Antibody Fv variants against a cyanobacterial anti-sigma factor antagonist

Target sequence: MEVKEKLQIFRLTGLLDAFSEPTFRKVVSDHIEAGPSHVVLDLSTIDFIDSSGLGALVQVTKLSQNKQGSVQIVTNPRVTQTVKLVRLEKFLHLHNSLAEAIAAADAE

Starting Fv: VH: QVQLQQSGPRLVRPSQTLSLTCAISGDSVSSTSASWSWIRQSPSRGLEWLGRTFYTYRWRNDYAVSVKSRITVNPDTSRNQFTLQLNSVTPEDTALYYCARAPFYGVVETQNPFEYWGQGTLVTVSS VL: QSALTQPASVSGSPGQSITISCTGTSSDLGYYNSVNWYQQHPDKAPKVLLYEVDKRPSGVSSRFSGSKSGNTASLTISGLQAEDQADYHCSSYAVEEPNVFGGGTKLTVL

Modelled complex:
């Protein structure tokens, strides 16, 4: 049993939508179950996100919280706009840089 | 199966642009399941990843910090190939250059191994 | 200088086990579960030996195994054979770029 990294980072690119979200959710959930429960999701290079993608973000955030962890998200203007439109900005922790997201994950 | 065939000059003068081509058979450069990289190897620095191109719903590039100001990697869908251009070369750019393919699955980036490599091209930069 | 540190050389006798380390920072290795190992014989391109820390492709002997603890990944070769004499390279996903390599390790079989 190794301890150690208190967080893990996933970088996402392309589309986070109904087609891709099951793969995203499976990968991240499996790693949360097997490893550190504090997670940084880097969405800075995501080009599009829809309601299925937002649902997947909510689901992995809840899983992390149930494991006494946290999820920090590196955002971009499109993702921020979509999160705010559905009023999830208080539940999803958005950051404008990877450094800020890592610092927030470390403070948890 | 997938094969990568390299071509390009083996001698380049300092300050010029190094240009190499990697022709692909058995796959498409525009495959959404692959990424296409250039990697070089020298005795002093070992293997160095230089950059990649890949297609999601648009063409994307990533470049190594060390060469970011000088490098371009471009796909050519009509010829099913991709190219390396490295500007303003010096003798320190002398190396064995490889193209390589790694799988790319889904929206989450992972570093999948480079399973297919070109034959390698030894490029010498000297006057 | 390479982002990941490997010993420049290791040696062992036939039948022995040897281990090659690959160490980086959290940013270059620790945060990710994407460590790959490559074997390279002279005048040949590198060949995948392990991926995702400890997974073997089809056709790779079970004598090759991998592990990762914190910021260090390890390749272990058991039952060392003459044909294992080669260069070994590690790589990982890193915060600043999608791939960084180690400096390489020359394995000599005595």
């Amino acid at each position: 049993m190794e301890v150690k990294e208190k967080l893990q980072i996933f970088r996402l690119t392309g589309l986070l939508d109904a087609f891709s979200e099951p793969t995203f959710r499976k990968v991240v959930s499996d790693h949360i179950e097997a490893g550190p429960s504090h997670v940084v999701l880097d969405l800075s290079t995501i080009d599009f996100i829809d309601s299925s993608g937002l649902g997947a973000l909510v689901q992995v955030t809840k899983l992390s919280q149930n494991k006494q962890g946290s999820v920090q998200i590196v955002t971009n203007p499109r993702v921020t706009q979509t999160v705010k439109l559905v009023r999830l900005e208080k539940f999803l922790h958005l950051h404008n840089s990877l450094a800020e997201a890592i610092a927030a994950a470390d403070a948890e | 199966q997938v094969q990568l065939q390299q071509s390009g000059p083996r001698l380049v003068r300092p300050s010029q642009t190094l240009s190499l081509t990697c022709a692909i058979s058995g796959d498409s450069v525009s495959s959404t399941s692959a990424s296409w990289s250039w990697i070089r190897q020298s005795p002093s620095r070992g293997l160095e990843w230089l950059g990649r191109t890949f297609y999601t719903y648009r063409w994307r590039n990533d470049y190594a910090v060390s060469v970011k100001s000088r490098i371009t990697v471009n796909p050519d869908t009509s010829r099913n190939q991709f190219t390396l251009q490295l500007n303003s070369v010096t003798p320190e750019d002398t190396a064995l250059y490889y193209c390589a393919r790694a799988p790319f699955y889904g929206v989450v980036e992972t570093q999948n191994p480079f399973e297919y490599w070109g034959q390698g091209t030894l490029v010498t930069v000297s006057s | 200088q390479s982002a990941l540190t490997q010993p420049a050389s290791v040696s062992g006798s036939p039948g022995q086990s040897i281990t090659i380390s690959c160490t980086g920072t959290s940013s270059d290795l620790g945060y990710y579960n994407s460590v790959n190992w490559y074997q390279q014989h002279p005048d040949k391109a590198p060949k995948v030996l392990l991926y995702e820390v400890d997974k073997r492709p089809s056709g790779v002997s079970s004598r090759f195994s991998g592990s990762k603890s914190g910021n260090t990944a390890s390749l272990t070769i058991s039952g060392l054979q003459a044909e294992d004499q080669a260069d070994y390279h590690c790589s990982s996903y890193a915060v600043e770029e999608p791939n960084v390599f180690g400096g390489g390790t020359k394995l000599t079989v005595l």

The target was an anti-sigma factor antagonist from Cyanobacteriota, and the site centred on its strand from Leu7 to Leu12, with neighbouring loops and helices. Heavy-chain CDR-H3 formed backbone hydrogen bonds with target Arg11 and Thr13 and lay against target Phe10, Leu12 and Phe24. Heavy-chain CDR-H2 reached target Asp47, while light-chain CDR-L1 covered target Leu7 and Ile9. Numbering is sequential along each chain and follows no antibody scheme. All structures and effects on binding were computed predictions, not measurements.

Heavy-chain Thr56→Arg, in CDR-H2, was expected to help relative to the starting Fv. Threonine had only grazed target Gly14, whereas the longer arginine rested against target Thr13. Other contacts with Thr13 rearranged: heavy-chain Phe54 took over from heavy-chain Phe104, heavy-chain Arg60 traded a hydrogen bond for packing, and heavy-chain Glu109 gained a hydrogen bond. The benefit may have come from a better fit around this loop. The variant became the running best.

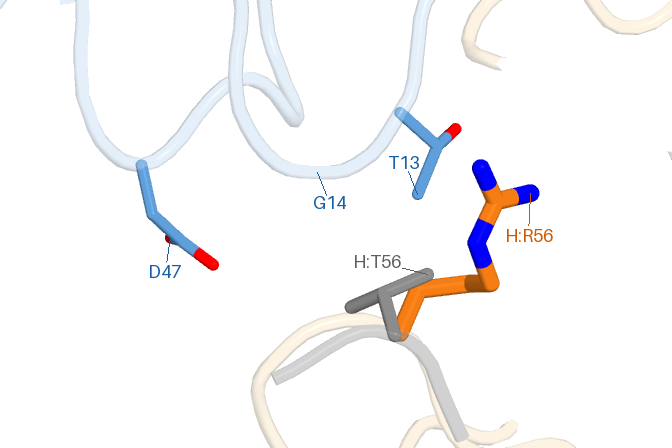
Heavy-chain Thr56→Arg beside target Thr13, Gly14 and Asp47, with the old side chain gray, the new one orange and target residues blue. The close-ups each come from a single predicted structure, whose polar contacts are dashed; the text follows the consensus of the predictions, so the two can differ.

Light-chain Leu29→Ile, in CDR-L1, was expected to make little difference. Neither isomer made steady contact with the target, and leucine stayed.

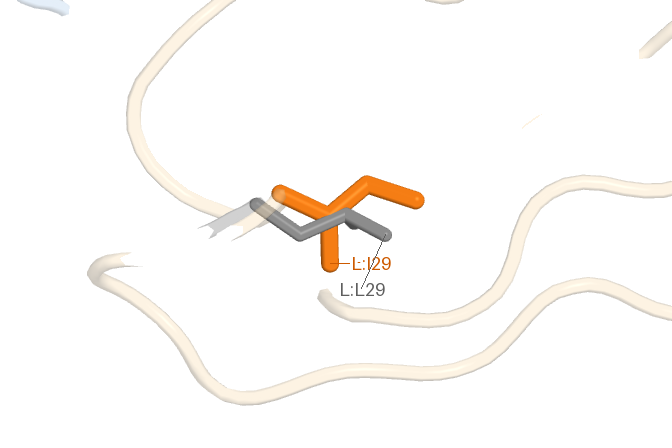
Light-chain Leu29→Ile, with no target residue near enough to draw.

For heavy-chain Val107→Ile, in CDR-H3, the prediction was essentially unchanged. Valine sat against target Leu12, Ser20 and Phe24, with a backbone hydrogen bond to target Thr13. Isoleucine, also branched and nonpolar, preserved all of this and reached target Leu15 and Leu16. The extra contact brought no evident advantage, so valine was kept.

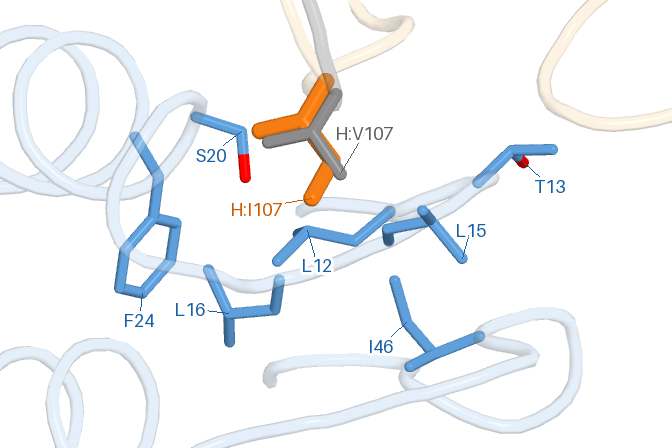
Heavy-chain Val107→Ile among target Leu12, Thr13, Leu15, Leu16, Ser20 and Phe24.

Heavy-chain Val108→Asn was expected to hurt badly. Valine had packed against target Phe10, Leu12 and Phe24, but asparagine only brushed the surface, and heavy-chain Val107 lost its contact with target Ser20. A polar amide was probably a poor match for this hydrophobic patch, where it would shed water with little in return.

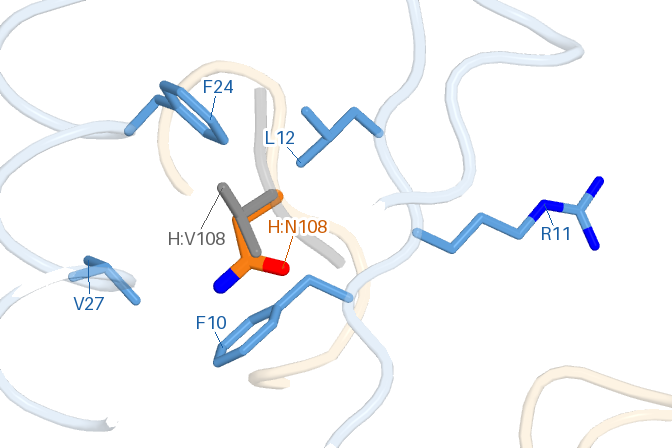
Heavy-chain Val108→Asn with target Phe10, Leu12, Phe24 and Val27.

Heavy-chain Val107→Trp carried a large expected penalty. Of valine's contacts, tryptophan retained only target Ser20, losing even the backbone bond to target Thr13. Heavy-chain Val108 also left target Phe24, and light-chain Tyr31 lost its packing on target Leu7 and a backbone bond to target Ile9. The bulky ring apparently kept both chains from seating properly.

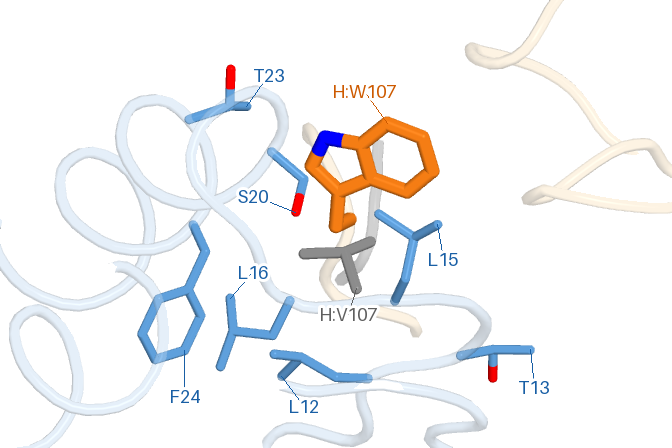
Heavy-chain Val107→Trp with target Leu12, Thr13, Ser20, Thr23 and Phe24.

In CDR-L1, light-chain Tyr32→Leu was expected to hurt. Both side chains lay against target Ile9, so the contacts did not explain the drop.

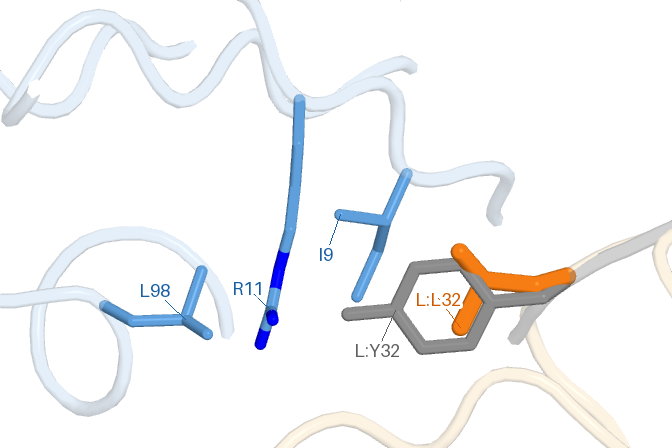
Light-chain Tyr32→Leu near target Ile9, Arg11 and Leu98.

The charge reversal heavy-chain Arg58→Glu, in CDR-H2, was expected to hurt binding. Arginine had formed a salt bridge with target Asp47, while glutamate found no stable partner, plausibly because the two acids repelled. Heavy-chain Phe54, Arg60 and Glu109 also lost contacts with target Thr13.

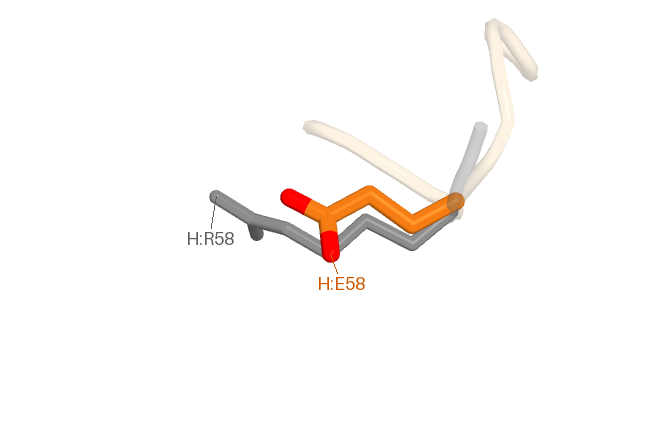
Heavy-chain Arg58→Glu, with the old binder laid onto the new pose and no target residue near enough to draw.

Light-chain Tyr31→Leu was expected to do considerable harm. In the running best, this CDR-L1 tyrosine spanned target Glu5, Leu7, Ile9 and Ile102 and made a backbone hydrogen bond with Ile9. Leucine kept only the packing on the two isoleucines. Heavy-chain Val107 and Val108 lost target Ser20 and Phe10, respectively, and a new hydrogen bond from light-chain Glu52 to target His31 did not compensate. Hydrophobicity alone seemed insufficient here.

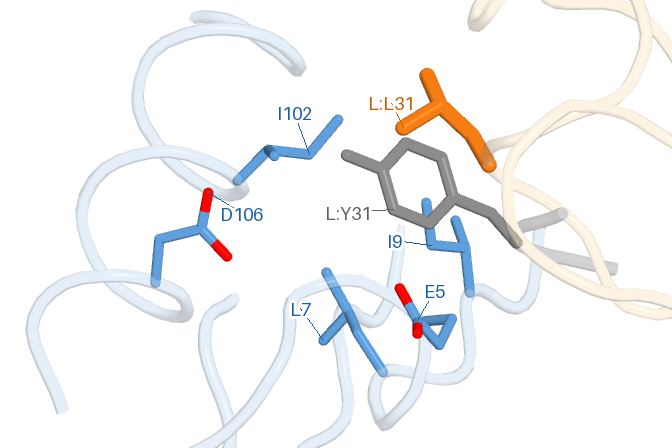
Light-chain Tyr31→Leu with target Glu5, Leu7, Ile9 and Ile102.

With light-chain Tyr31→Ser, predicted binding fell sharply. Serine touched only target Ile9 and lacked the backbone bond. A hydroxyl on so short a side chain evidently could not stand in for the broad aromatic ring.

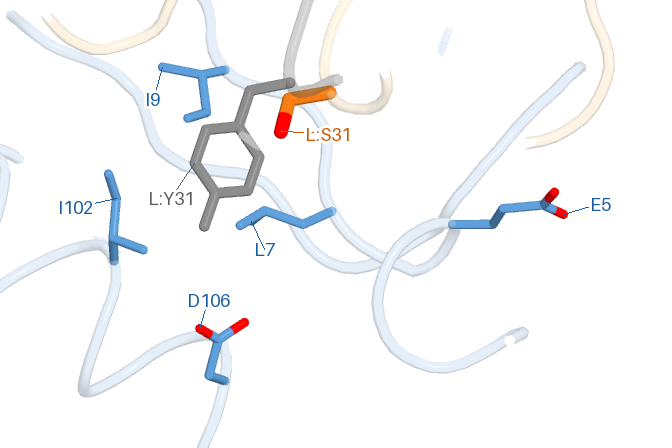
Light-chain Tyr31→Ser beside target Glu5, Leu7, Ile9 and Ile102.

Heavy-chain Val107→His was expected to hurt. Like tryptophan, histidine held only target Ser20, giving up the nonpolar contacts and the backbone bond to target Thr13. Heavy-chain Val108 lost target Phe24 and light-chain Tyr31 lost its backbone bond, although light-chain Glu52 gained a hydrogen bond to target His31. A flat, polar ring probably fitted poorly in a space that accepted valine and isoleucine.

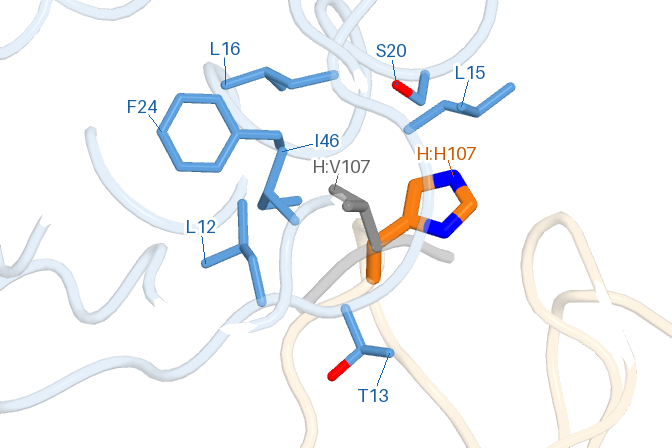
Heavy-chain Val107→His among target Leu12, Thr13, Ser20 and Phe24.

Removing the side chain through light-chain Tyr31→Gly was expected to hurt severely. Glycine merely skimmed target Leu7, Gln8 and Ile9. Since leucine, serine and glycine all lost the backbone bond to Ile9, the tyrosine ring may have held the main chain in position as well as covering the surface.

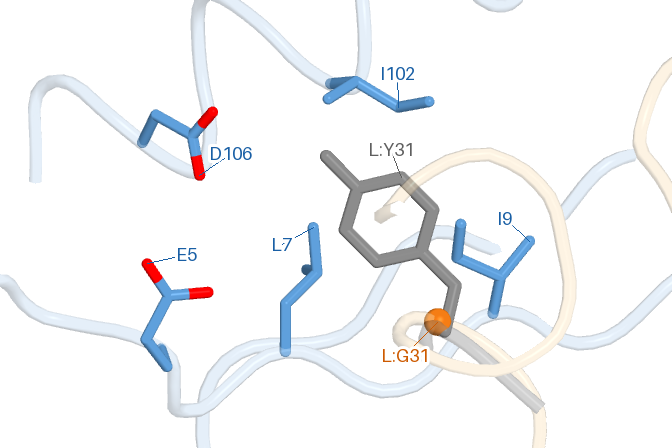
Light-chain Tyr31→Gly near target Glu5, Leu7, Ile9 and Ile102.

Light-chain Tyr32→Val was expected neither to help nor to hurt. Valine gave up the contact with target Ile9, which light-chain Val95 in CDR-L3 picked up. That exchange, not seen with leucine, might explain why valine fared better than leucine had. Tyrosine was retained.

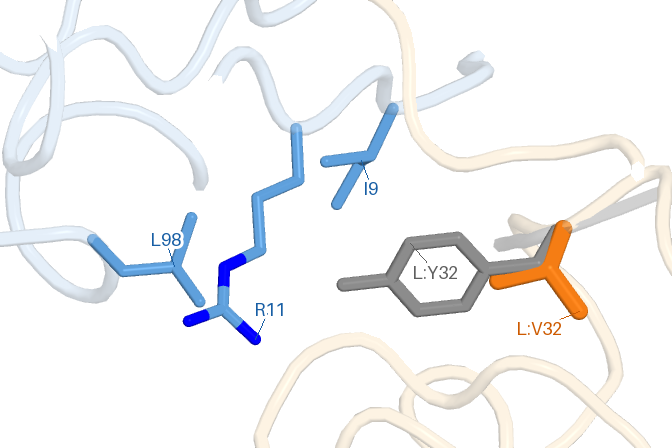
Light-chain Tyr32→Val with target Ile9, Arg11 and Leu98.

The replacement heavy-chain Val107→Gly was expected to hurt. The backbone bond to target Thr13 survived, but the side-chain packing vanished and the binder shifted on the target. Heavy-chain Arg56 gained a hydrogen bond to the Thr13 backbone, while heavy-chain Val108 lost target Phe24 and light-chain Tyr31 lost target Leu7 and its bond to target Ile9. An empty space, like an oversized ring, seemed to unsettle the wider interface.

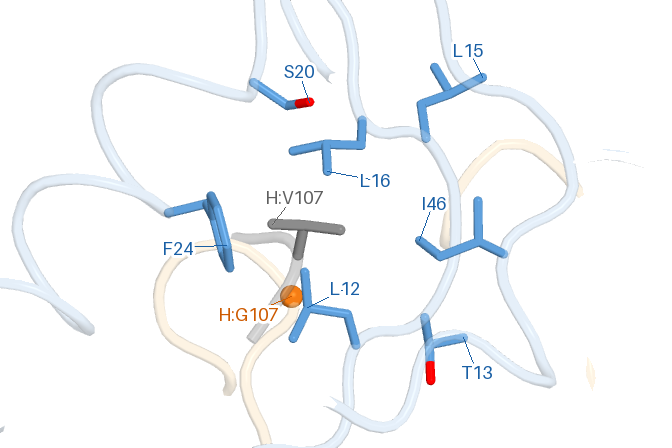
Heavy-chain Val107→Gly beside target Leu12, Thr13, Ser20 and Phe24.

Shortening a CDR-H3 acid, heavy-chain Glu109→Asp, was expected to help. Aspartate kept the backbone hydrogen bond with target Arg11 and dropped glutamate's hydrogen bond to target Thr13. No new contact accounted for the gain, though a shorter side chain may be easier to accommodate. Asp109 joined heavy-chain Arg56 in the running best.

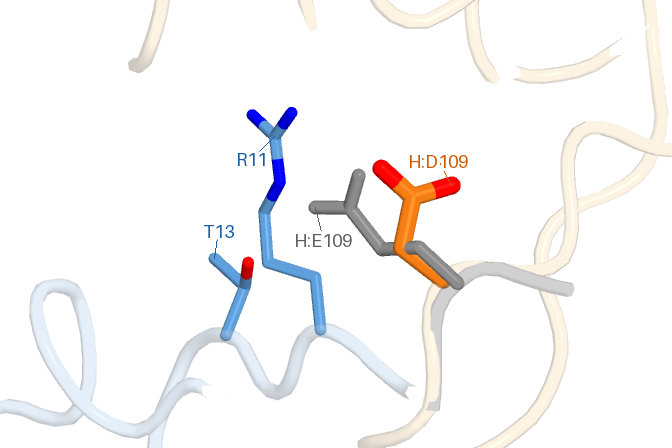
Heavy-chain Glu109→Asp with target Arg11 and Thr13.

Heavy-chain Ser35→Ile, in CDR-H1, was expected to help as well. Neither residue had a lasting contact with the target, so any effect was presumably indirect, perhaps through support of the binding loops. It was carried forward.

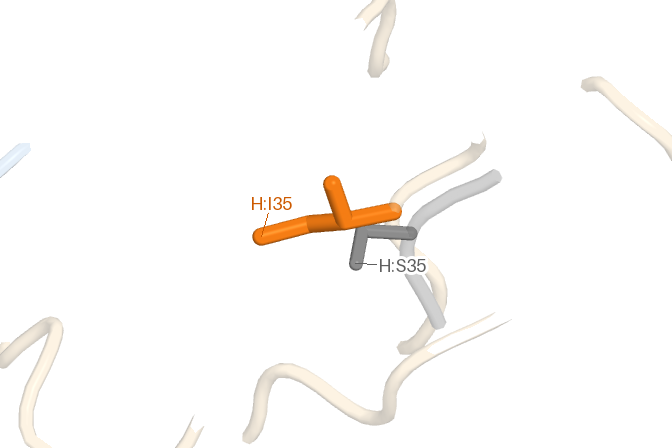
Heavy-chain Ser35→Ile, with no target residue close enough to show.

At light-chain Gly30→Ile, in CDR-L1, the expected effect was harmful. Glycine had lightly touched target Glu5 and Leu7. Isoleucine pressed against target Val3 and Glu5, and heavy-chain Val108 reached target Val27. However, light-chain Ser26 and Asn33 lost hydrogen bonds to target Glu5 and Gln8, respectively, and light-chain Tyr31 no longer met Glu5. The added bulk probably disturbed the loop's existing interactions, and glycine stayed.

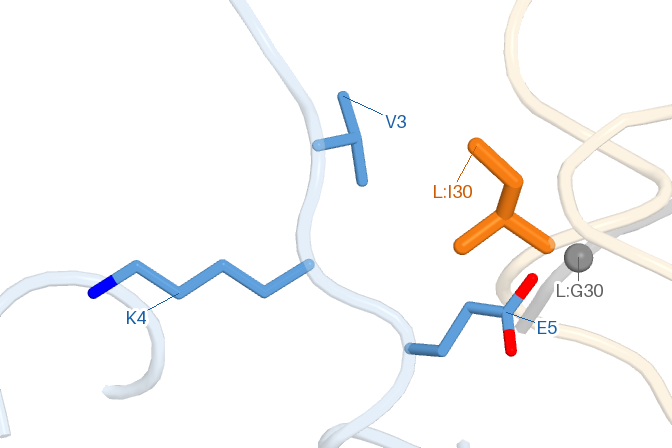
Light-chain Gly30→Ile near target Val3, Lys4 and Glu5.

Heavy-chain Arg56→Thr, which restored the starting residue, was expected to hurt greatly. In the running best, arginine made only glancing contact with target Thr13, Gly14 and Asp47, and threonine brushed Gly14 alone. The salt bridge from heavy-chain Asp62 to target Arg11 disappeared, as did a like-charge approach between heavy-chain Arg52 and that same target residue. Heavy-chain Val108 exchanged target Phe10 for Val27. Arginine therefore seemed to matter mostly by organising its surroundings, and it was kept.

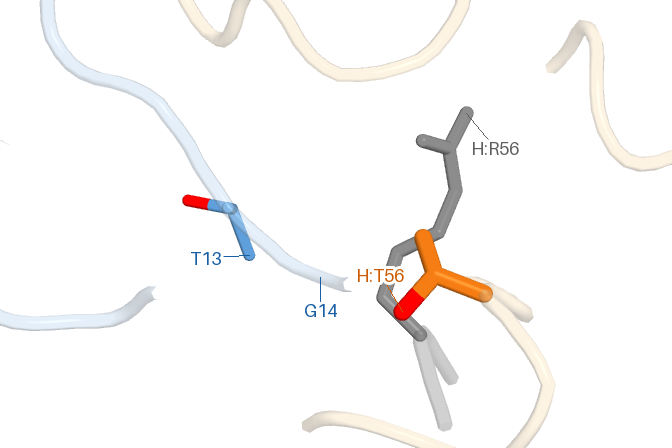
Heavy-chain Arg56→Thr beside target Thr13 and Gly14.

The best design overall combined heavy-chain Ser35→Ile, Thr56→Arg and Glu109→Asp with the unchanged light chain. It was predicted to be far better than the start, and its interface was modelled with confidence.

Final Fv: VH: QVQLQQSGPRLVRPSQTLSLTCAISGDSVSSTSAIWSWIRQSPSRGLEWLGRTFYRYRWRNDYAVSVKSRITVNPDTSRNQFTLQLNSVTPEDTALYYCARAPFYGVVDTQNPFEYWGQGTLVTVSS VL: QSALTQPASVSGSPGQSITISCTGTSSDLGYYNSVNWYQQHPDKAPKVLLYEVDKRPSGVSSRFSGSKSGNTASLTISGLQAEDQADYHCSSYAVEEPNVFGGGTKLTVL

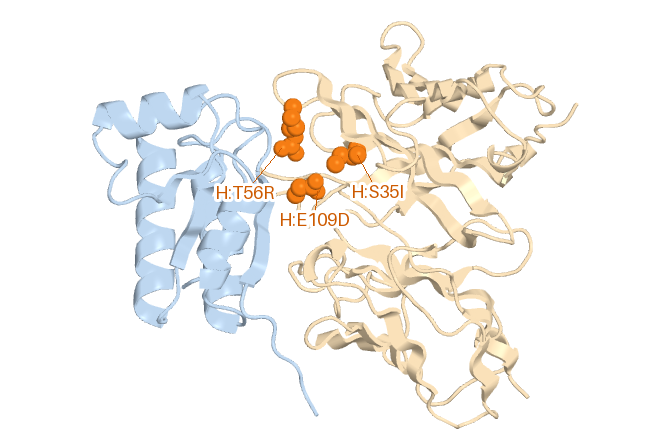
The whole final complex, with the target pale blue, the binder pale orange and the side chains that differ from the start as orange spheres.

For this target, the predictions favoured backbone hydrogen bonds to target Ile9, Arg11 and Thr13, supported by well-fitted side chains. Heavy-chain position 107 called for valine or isoleucine against target Leu12 and Phe24, and heavy-chain 108 for a nonpolar residue such as valine on the adjoining patch. Light-chain 31 did best with tyrosine across target Leu7, Ile9 and Ile102. On the heavy chain, arginine was preferred at 58, opposite target Asp47, and at 56, along with aspartate at 109 and isoleucine at 35 for less clear reasons. The predictions argued against rings or glycine at heavy-chain 107, a polar amide at 108 and an acid at 58. On the light chain, they disfavoured smaller substitutes for Tyr31, isoleucine in place of Gly30 and leucine at 32, where valine was tolerated.